# Side-chain substitutions at a nanobody interface with toxin HicA

The target was the bacterial toxin HicA.

Target sequence: MPKLKTLSGSDIIKILAIFGFTIKSQKGSHVKLSRTDGNIEQILTIPHHKELDKGTLKAIFRQASRFISESTLYPHFYSE

Starting nanobody sequence: EVQLVESGGGLVQAGGSLRLSCVASGITLSGNAMAWYRQPPGNERDWVATIIDDSTYYADSVKGRFTVSRDNAKNTLYLQMNSLEPEDTATYYCWDQKYKIWGQGTLVTVSS

In silico complex, binder last:
């Protein structure tokens, strides 16, 4: 059964960098990531903590799935 | 000396095709996350495609038209660009995420 990986904020930044997202700014404990595709800027804000709880990880997955297909994103968040 | 050198850019009519090459020297490409970016005139650098091992990822604007590939024996990254549109006009850069280095770029101009 697929299991949600234990991921830090730094791990999320590395995963999203695969899809072209780079750090735009950081305010407090949150990091704003962006990428541009054509003339459209796409933005994600994530908590930058050493360990993210499962609820937070699922929320990040849902938000990122607005820009990255779920099937493409799934293997980076879930293991077999 | 560590270097990435892009080539294959040029002038092409809309609907045409080009293949870009990025030859690495001083580093080995195998196992690295490599990417193509492009910078349209007067704009910021846009992500185009990433290759990691056997997995490839594409920006929505190029999906289905562009193909990134790698030849580890030749230490070369490729970008096959088909069905080119004027909006694809840009300087194209290759990027090595491990070493955080850019090439000098190759200009692609797509005329209508």
């Amino acid at each position: 059964m697929p299991k949600l990986k234990t991921l830090s904020g730094s791990d999320i930044i590395k995963i999203l960098a695969i899809f072209g997202f780079t750090i735009k700014s950081q305010k407090g404990s949150h990091v704003k990531l962006s990428r541009t595709d054509g003339n459209i800027e796409q933005i994600l804000t994530i908590p930058h903590h050493k360990e993210l709880d499962k609820g937070t990880l699922k929320a990040i997955f849902r938000q990122a799935s607005r820009f990255i297909s779920e099937s493409t994103l799934y293997p980076h968040f879930y293991s077999e | 000396e560590v270097q990435l050198v892009e080539s294959g850019g040029g002038l092409v009519q809309a609907g045409g095709s080009l293949r870009l090459s990025c030859v690495a020297s001083g580093i080995t490409l195998s196992g690295n996350a490599m990417a193509w970016y492009r910078q349209p005139p007067g704009n910021e650098r846009d992500w185009v495609a990433t290759i990691i091992d056997d997995s490839t990822y594409y920006a929505d604007s190029v999906k289905g038209r562009f193909t990134v590939s790698r030849d580890n024996a030749k230490n070369t990254l490729y970008l096959q660009m088909n069905s080119l549109e004027p909006e694809d006009t840009a300087t194209y850069y290759c990027w090595d995420q491990k070493y955080k280095i850019w090439g000098q770029g190759t200009l692609v101009t797509v005329s209508s």

All structures and effects on binding reported here were computed, and none was measured experimentally.

## CDR2 and the target surface around Ile18

Round 1 tested Tyr57Asn in CDR2 of the binder, where the tyrosine lay against target Ile18, Phe19 and Thr72 and hydrogen-bonded to target His76. Computed against the starting design, which served as the first reference, the substitution was negative for binding. The variant could not be placed reliably on the target. Asparagine can form hydrogen bonds, but it was probably too short and polar to cover this largely hydrophobic patch.

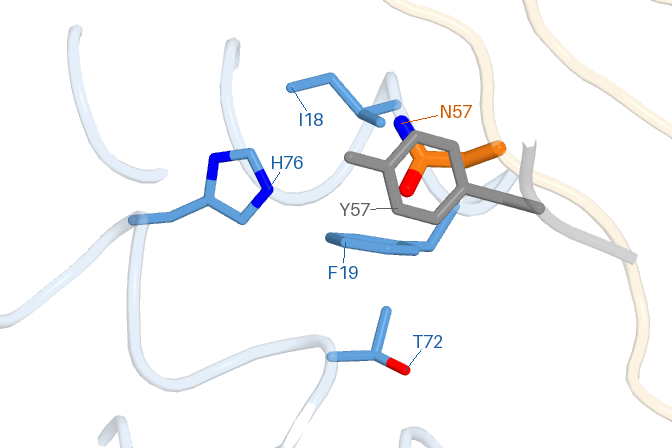
Tyr57Asn beside target Ile18, Phe19, Thr72 and His76, with the old side chain in gray, the new one in orange and target residues in blue. The close-ups each come from a single predicted structure, whose polar contacts are dashed; a bond that most other predictions lack is treated as absent in the text.

Round 2 replaced the same tyrosine, with the same contacts, by a larger aromatic residue, Tyr57Trp. When introduced into this binder, tryptophan was predicted to impair binding. No dependable binding geometry emerged. An aromatic ring alone was apparently insufficient, perhaps because the broader indole did not fit the space that tyrosine occupied.

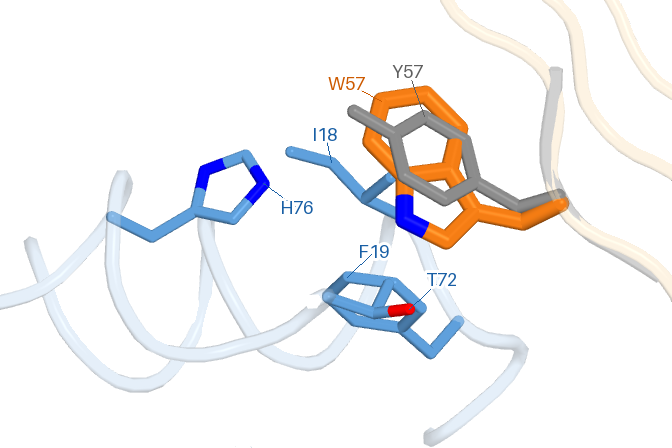
Tyr57Trp, laid onto the earlier design's pose, with target Ile18, Phe19, Thr72 and His76.

Round 3 introduced Ile52Tyr at a CDR2 position where isoleucine only grazed target Ile18. According to the structural model, binding increased, and the variant became the reference. Tyr52 rested against target Ile18, plausibly because its longer side chain closed a gap. Elsewhere, binder Tyr37 gained a hydrogen bond to the backbone of target Gly20, binder Trp47 formed a backbone-to-backbone hydrogen bond with target Thr36, and binder Gln97 met target Ala17. Together these changes suggested closer seating of the whole binding face.

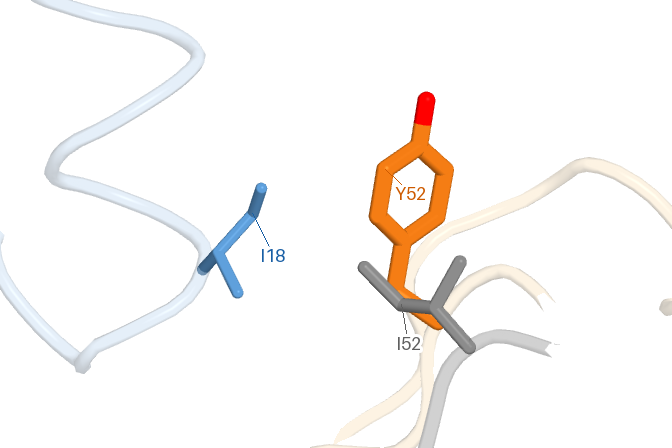
Ile52Tyr beside target Ile18.

Round 4 repeated Tyr57Asn with Tyr52 in place. In this reference, Tyr57 contacted target Ile18, Phe19 and Thr72 without the earlier hydrogen bond. The mutant again looked like a step backward in the prediction, and its position on the target was uncertain. This suggested that the ring's packing mattered even without the bond to target His76.

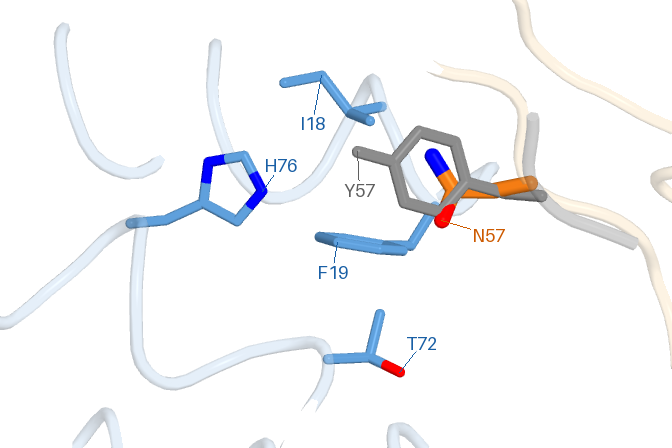
Tyr57Asn with target Ile18, Phe19, Thr72 and His76.

Round 5 combined Thr50Leu and Tyr52Met in CDR2. Both original residues touched target Ile18, and Thr50 also hydrogen-bonded to its backbone. Relative to the reference, the computed effect on binding was strongly negative. The model gave no trustworthy arrangement of the complex. Leucine lacks the hydroxyl needed for that bond and methionine lacks a flat ring, so either loss could have contributed.

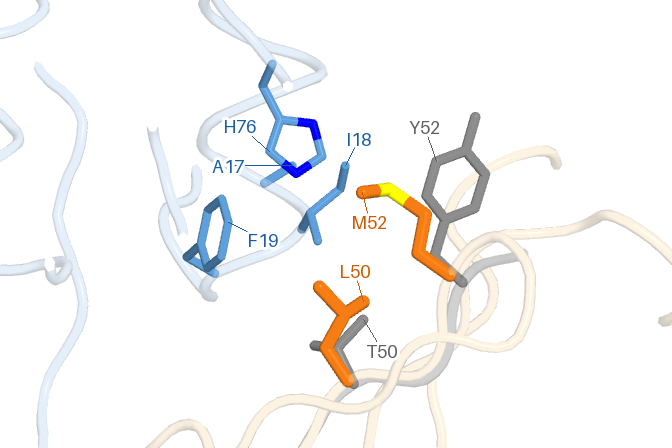
Thr50Leu and Tyr52Met, superimposed on the earlier design's pose, with target Ala17, Ile18, Phe19 and His76.

Round 6 paired Tyr57Trp with Ala59His, also in CDR2. Tyr57 covered target Ile18, Phe19 and Thr72, while Ala59 made marginal contact with target Asp37. Introduced together, the substitutions were predicted to impair binding severely. The new contacts could not be assigned. Tryptophan had been unfavorable in the starting design, and histidine may have added crowding near the target's Asp37, although its share was not isolated.

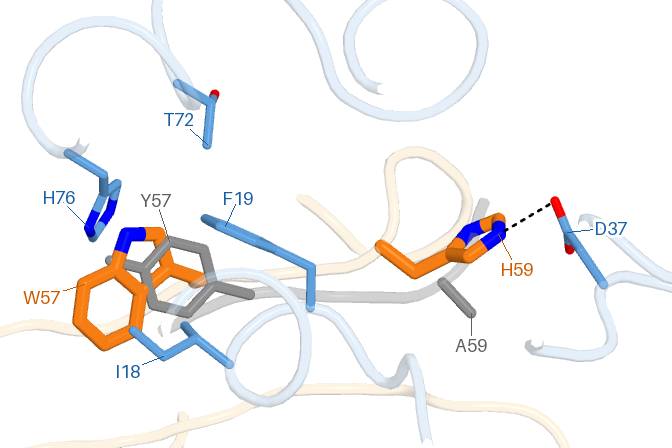
Tyr57Trp and Ala59His with target Ile18, Phe19, Asp37, Thr72 and His76.

## The CDR loops along the target helix

Round 7 tested Gln97Pro in CDR3, where glutamine lay against Ala17 of the target helix. The model indicated decreased binding and left the binder's orientation unresolved. Proline removes a backbone NH and restricts the chain's conformation, so it may have distorted the loop.

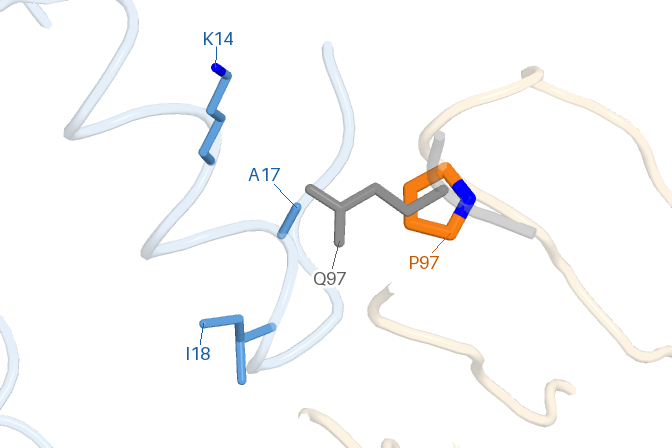
Gln97Pro near target Lys14, Ala17 and Ile18.

Round 8 combined Tyr52Ser and Ala59Asn, replacing the ring against target Ile18 and the methyl group at the edge of target Asp37. In the prediction, this mutant looked like a large step backward. It had no well-defined placement. Serine was probably too small to reach the target as tyrosine had, but an effect of Asn59 could not be excluded.

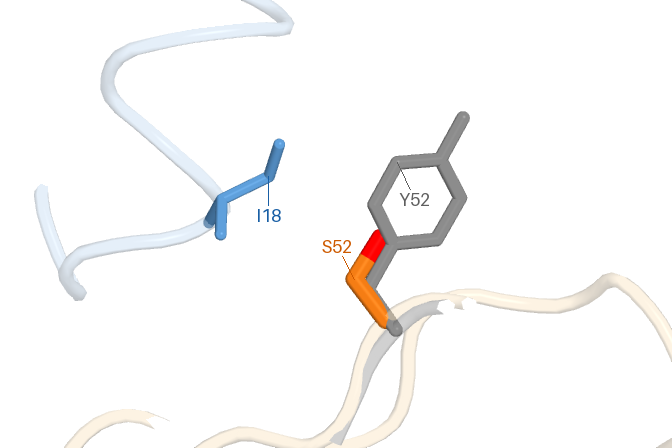
Tyr52Ser, overlaid on the earlier design's pose, with target Ile18.

Round 9 introduced Thr50Tyr alone, at the residue that both touched target Ile18 and hydrogen-bonded to its backbone. The computed comparison with the reference was strongly negative for binding, and no credible complex was obtained. Tyrosine also carries a hydroxyl, but holds it much farther from the main chain. The site probably required a small side chain with its hydroxyl close in.

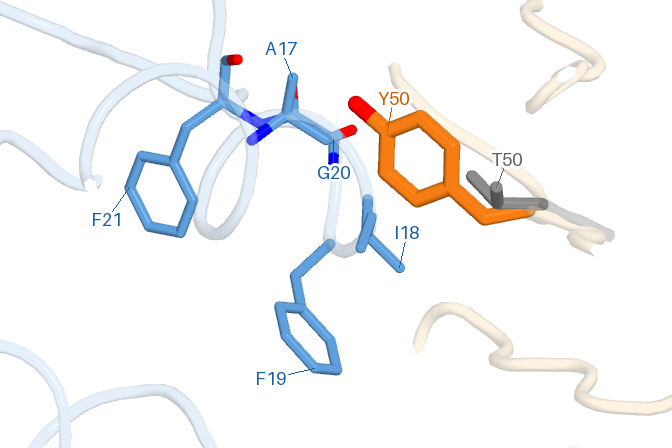
Thr50Tyr, laid onto the earlier design's pose, with target Ala17, Ile18, Phe19, Gly20 and Phe21.

Round 10 returned to the CDR3 glutamine facing target Ala17, with Gln97Thr. In this binder, the substitution was predicted to have essentially no effect on binding, and the reference kept Gln97. The shorter threonine only brushed target Ala17. That contact therefore seemed to contribute little, which supported a conformational explanation for the earlier proline result.

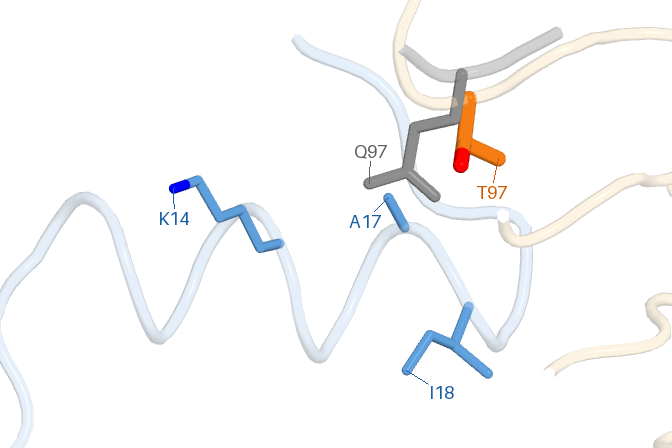
Gln97Thr near target Lys14, Ala17 and Ile18.

Round 11 made the CDR1 substitutions Leu29Ile and Ala33Val, at positions with no persistent contact with the target. According to the structural model, the pair increased binding, and both were carried into a new reference. Ile29 remained out of contact, whereas Val33 settled against target Lys14, Ala17 and Ile18. Binder Tyr52 also reached target Lys14, and binder Glu44 met target Thr36. Valine's extra methyl groups plausibly filled a space beside the helix, although neither substitution was tested alone.

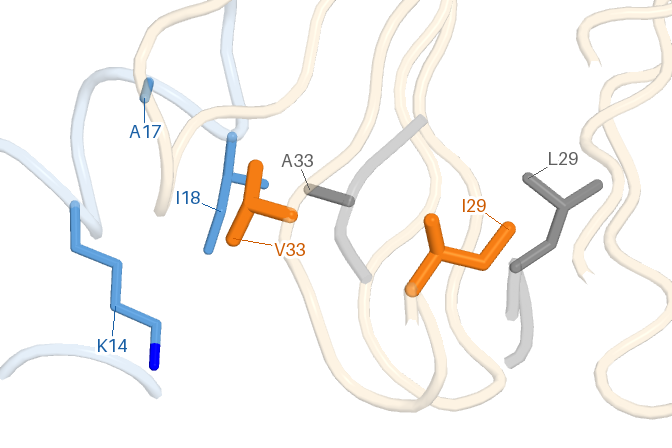
Ala33Val and Leu29Ile, shown with target Lys14, Ala17 and Ile18.

Round 12 paired Tyr52Trp with Ala59Leu. Tyr52 now lay against target Lys14 and Ile18, and Ala59 had no stable partner on the target. The modelled mutant looked like a major setback. The binder shifted, with Trp52 touching target Ile18 and His76 and Leu59 touching target Asp37. Binder Glu44 gained a salt bridge to target Lys24 and binder Ser61 a hydrogen bond to target Asp37, but binder Asp60 also came near that like-charged aspartate. Meanwhile, binder Val33 lost target Lys14 and Ile18, and binder Tyr37 lost its bond to target Gly20. The added bulk may have levered the binder away from the helix, at a cost that the new polar contacts did not repay.

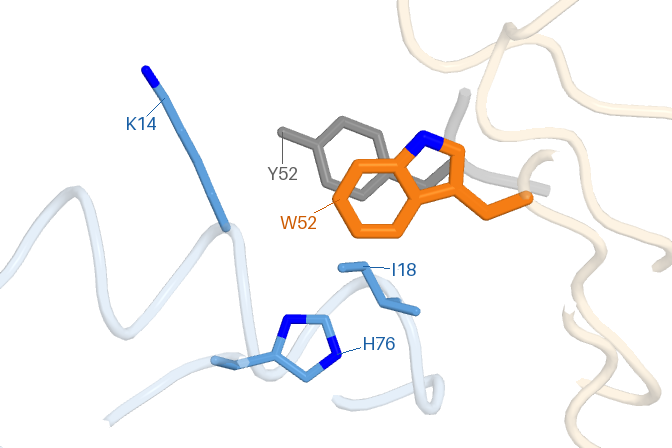
Tyr52Trp with target Lys14, Ile18 and His76.

## The rim of the interface and its hydrophobic center

Round 13 tested Asp54Gly at a CDR2 residue that made no lasting contact with the target. Computed against the reference, it was positive for binding and was carried forward. Gly54 did not engage the target either, so direct contacts did not explain the gain. Glycine may have eased a turn in the loop, or removing the negative charge may have helped.

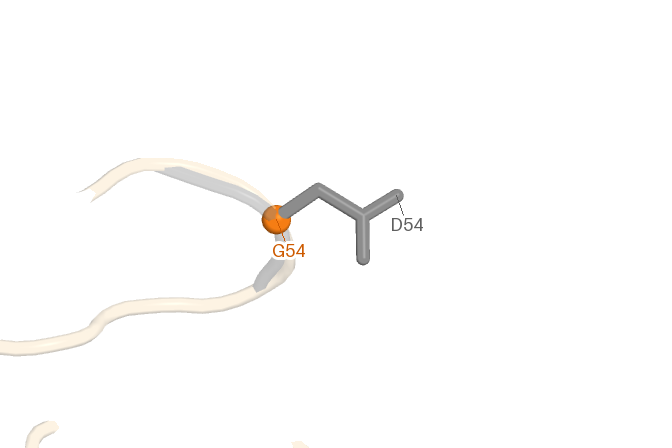
Asp54Gly, with no target residue near enough to be drawn.

Round 14 combined Thr50Ile with Trp95Tyr in CDR3. Thr50 touched target Ile18 and bonded to its backbone, while Trp95 lay across target Ala17 and Thr22. When introduced into this binder, the pair was predicted to impair binding greatly. The complex could not be modelled with confidence. Isoleucine keeps threonine's branching but lacks its hydroxyl, and tyrosine offers less surface than tryptophan, so both were plausible causes.

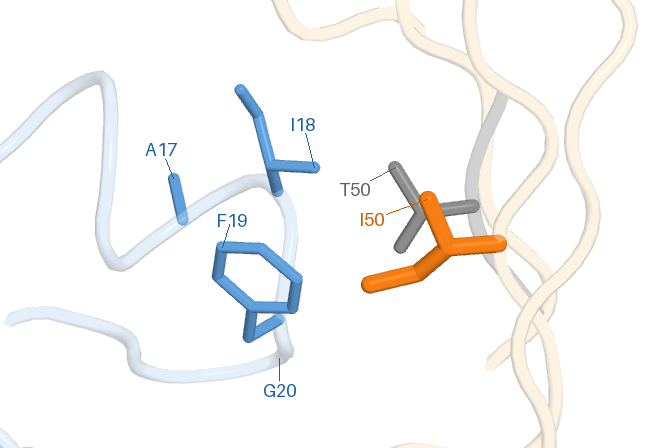
Thr50Ile with target Ala17, Ile18, Phe19 and Gly20.

Round 15 paired Tyr57Lys with Lys100Gly in CDR3. Tyr57 contacted target Ile18, Phe19 and Thr72, and Lys100 only skimmed target Ile23. The structural model indicated a large decrease in binding. Lys57 kept the tyrosine's packing partners, and Gly100 had none. Binder Tyr52 gained target His76 but lost the packing and hydrogen bond it had with target Lys14 in the reference, and binder Gln97 left target Ala17. A flexible, charged chain was probably a poor replacement for the ring, although glycine might also have loosened CDR3.

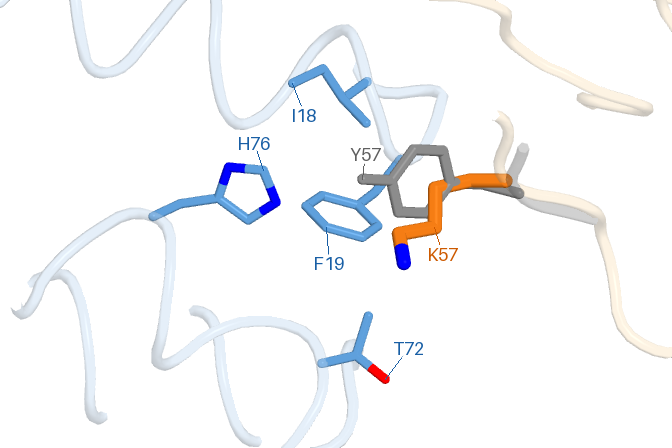
Tyr57Lys with target Ile18, Phe19, Thr72 and His76.

Round 16 changed only the lysine bordering target Ile23, with Lys100Leu. The mutant looked about level with the reference in predicted binding and was not retained. Leu100 formed no consistent contact with the target, suggesting that neither the lysine's charge nor its glancing contact mattered much.

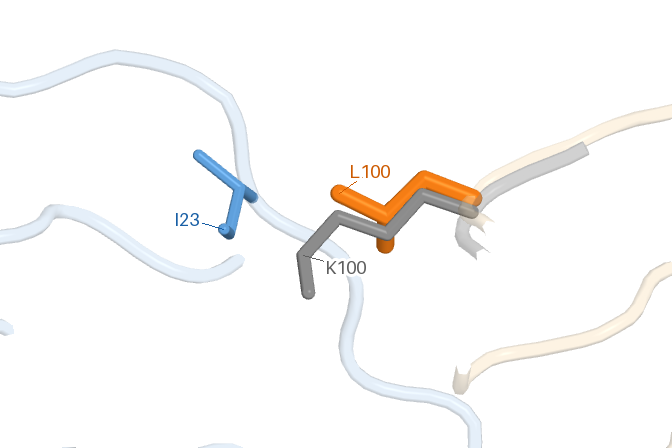
Lys100Leu near target Ile23.

Round 17 replaced the neighboring CDR2 rings with Tyr52Met and Tyr57Trp. Tyr52 hydrogen-bonded to target Lys14 and lay against both it and target Ile18, while Tyr57 covered target Ile18, Phe19 and Thr72. The computed outcome was strongly negative for binding, and the model did not settle on a reliable pose. Methionine could not replace the hydroxyl, and tryptophan had fared poorly before, so the pair probably disturbed much of the surface around target Ile18.

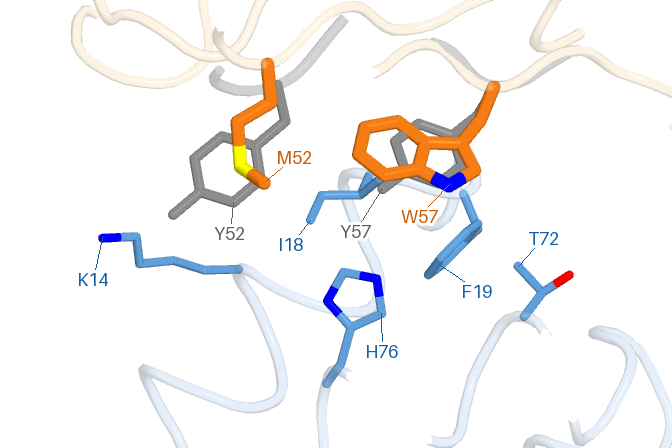
Tyr57Trp and Tyr52Met with target Lys14, Ile18, Phe19, Thr72 and His76.

Round 18 tested Tyr57Val, placing a small hydrophobic residue where the ring had spanned target Ile18, Phe19 and Thr72. On its own, the substitution was predicted to impair binding severely. Val57 reached only target Phe19, and binder Val33 lost target Lys14, Ala17 and Ile18. New contacts from binder Asp46 and Ser61 to target Asp37, and from binder Tyr52 to target His76, did not compensate. Hydrophobicity alone seemed insufficient, and the ring's reach may also have helped to keep CDR1 seated.

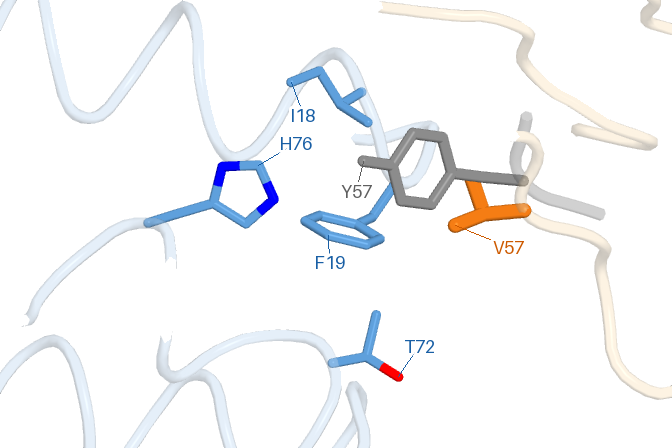
Tyr57Val with target Ile18, Phe19, Thr72 and His76.

Round 19 combined Met34Val in CDR1 with Lys100Leu. Met34 had no sustained target contact, and Lys100 lay at the fringe of target Ile23. According to the structural model, binding increased, and the variant became the reference. Neither new residue held a contact with the target, leaving the mechanism unclear. Because Lys100Leu alone had been neutral on the same reference, the gain appeared to depend on Met34Val, by itself or together with the leucine. Position 34 usually points into a nanobody's core, so valine may have adjusted the support beneath CDR1.

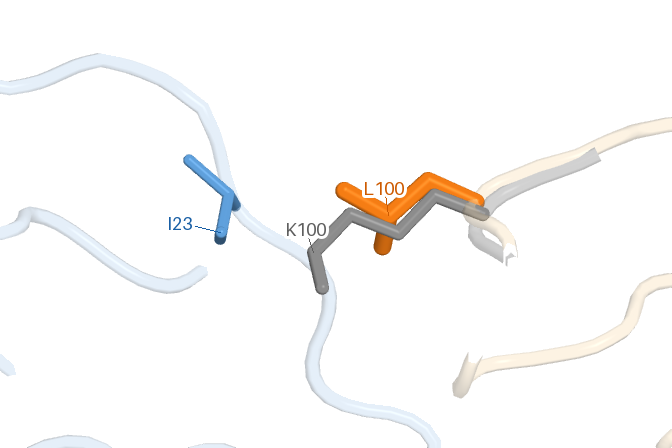
Lys100Leu shown with target Ile23.

## The interface as a whole

The round 19 variant was the best design overall, with predicted binding far better than that of the starting nanobody and a confidently modelled interface. It carried Leu29Ile, Ala33Val, Met34Val, Ile52Tyr, Asp54Gly and Lys100Leu.

Final nanobody sequence: EVQLVESGGGLVQAGGSLRLSCVASGITISGNVVAWYRQPPGNERDWVATIYDGSTYYADSVKGRFTVSRDNAKNTLYLQMNSLEPEDTATYYCWDQKYLIWGQGTLVTVSS

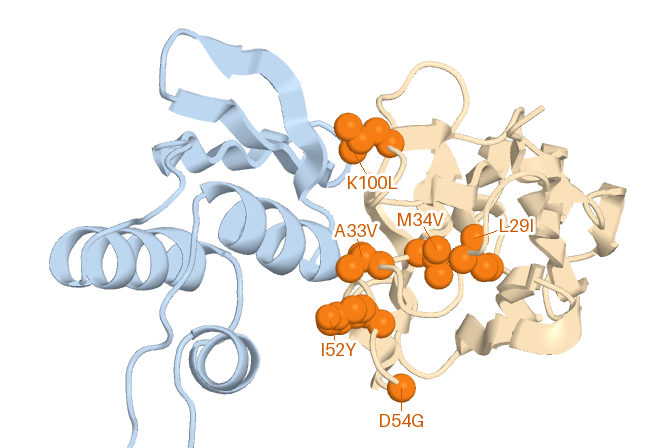
The final complex, with the target in pale blue, the binder in pale orange and side chains that differ from the start as orange spheres.

The predictions favored a binder that closely covered the target's helical residues Lys14, Ala17, Ile18 and Phe19. In CDR2, this meant a small hydroxyl-bearing threonine at position 50 to bond with the backbone of target Ile18, a tyrosine at 52 to bridge target Lys14 and Ile18, and a tyrosine at 57 to cover target Ile18 and Phe19. A compact hydrophobic valine at 33, introduced together with Ile29, lay against the same helix, as did Trp95 and Gln97 of CDR3. The binder's framework residues Tyr37, Glu44 and Trp47, which were never varied, extended the interface to target Gly20, Arg35 and Thr36. Away from direct contact, the predictions favored glycine at 54 and, alongside Leu100, valine at 34.

The predictions argued against every replacement tried for Tyr57, against bulkier residues at 50, and against proline at 97, where threonine was tolerated. Replacements of Tyr52, Ala59 or Trp95 also fared poorly, although they were tested only in pairs. Overall, the model favored preserving the fit around target Ile18 over trading it for polar contacts at the rim.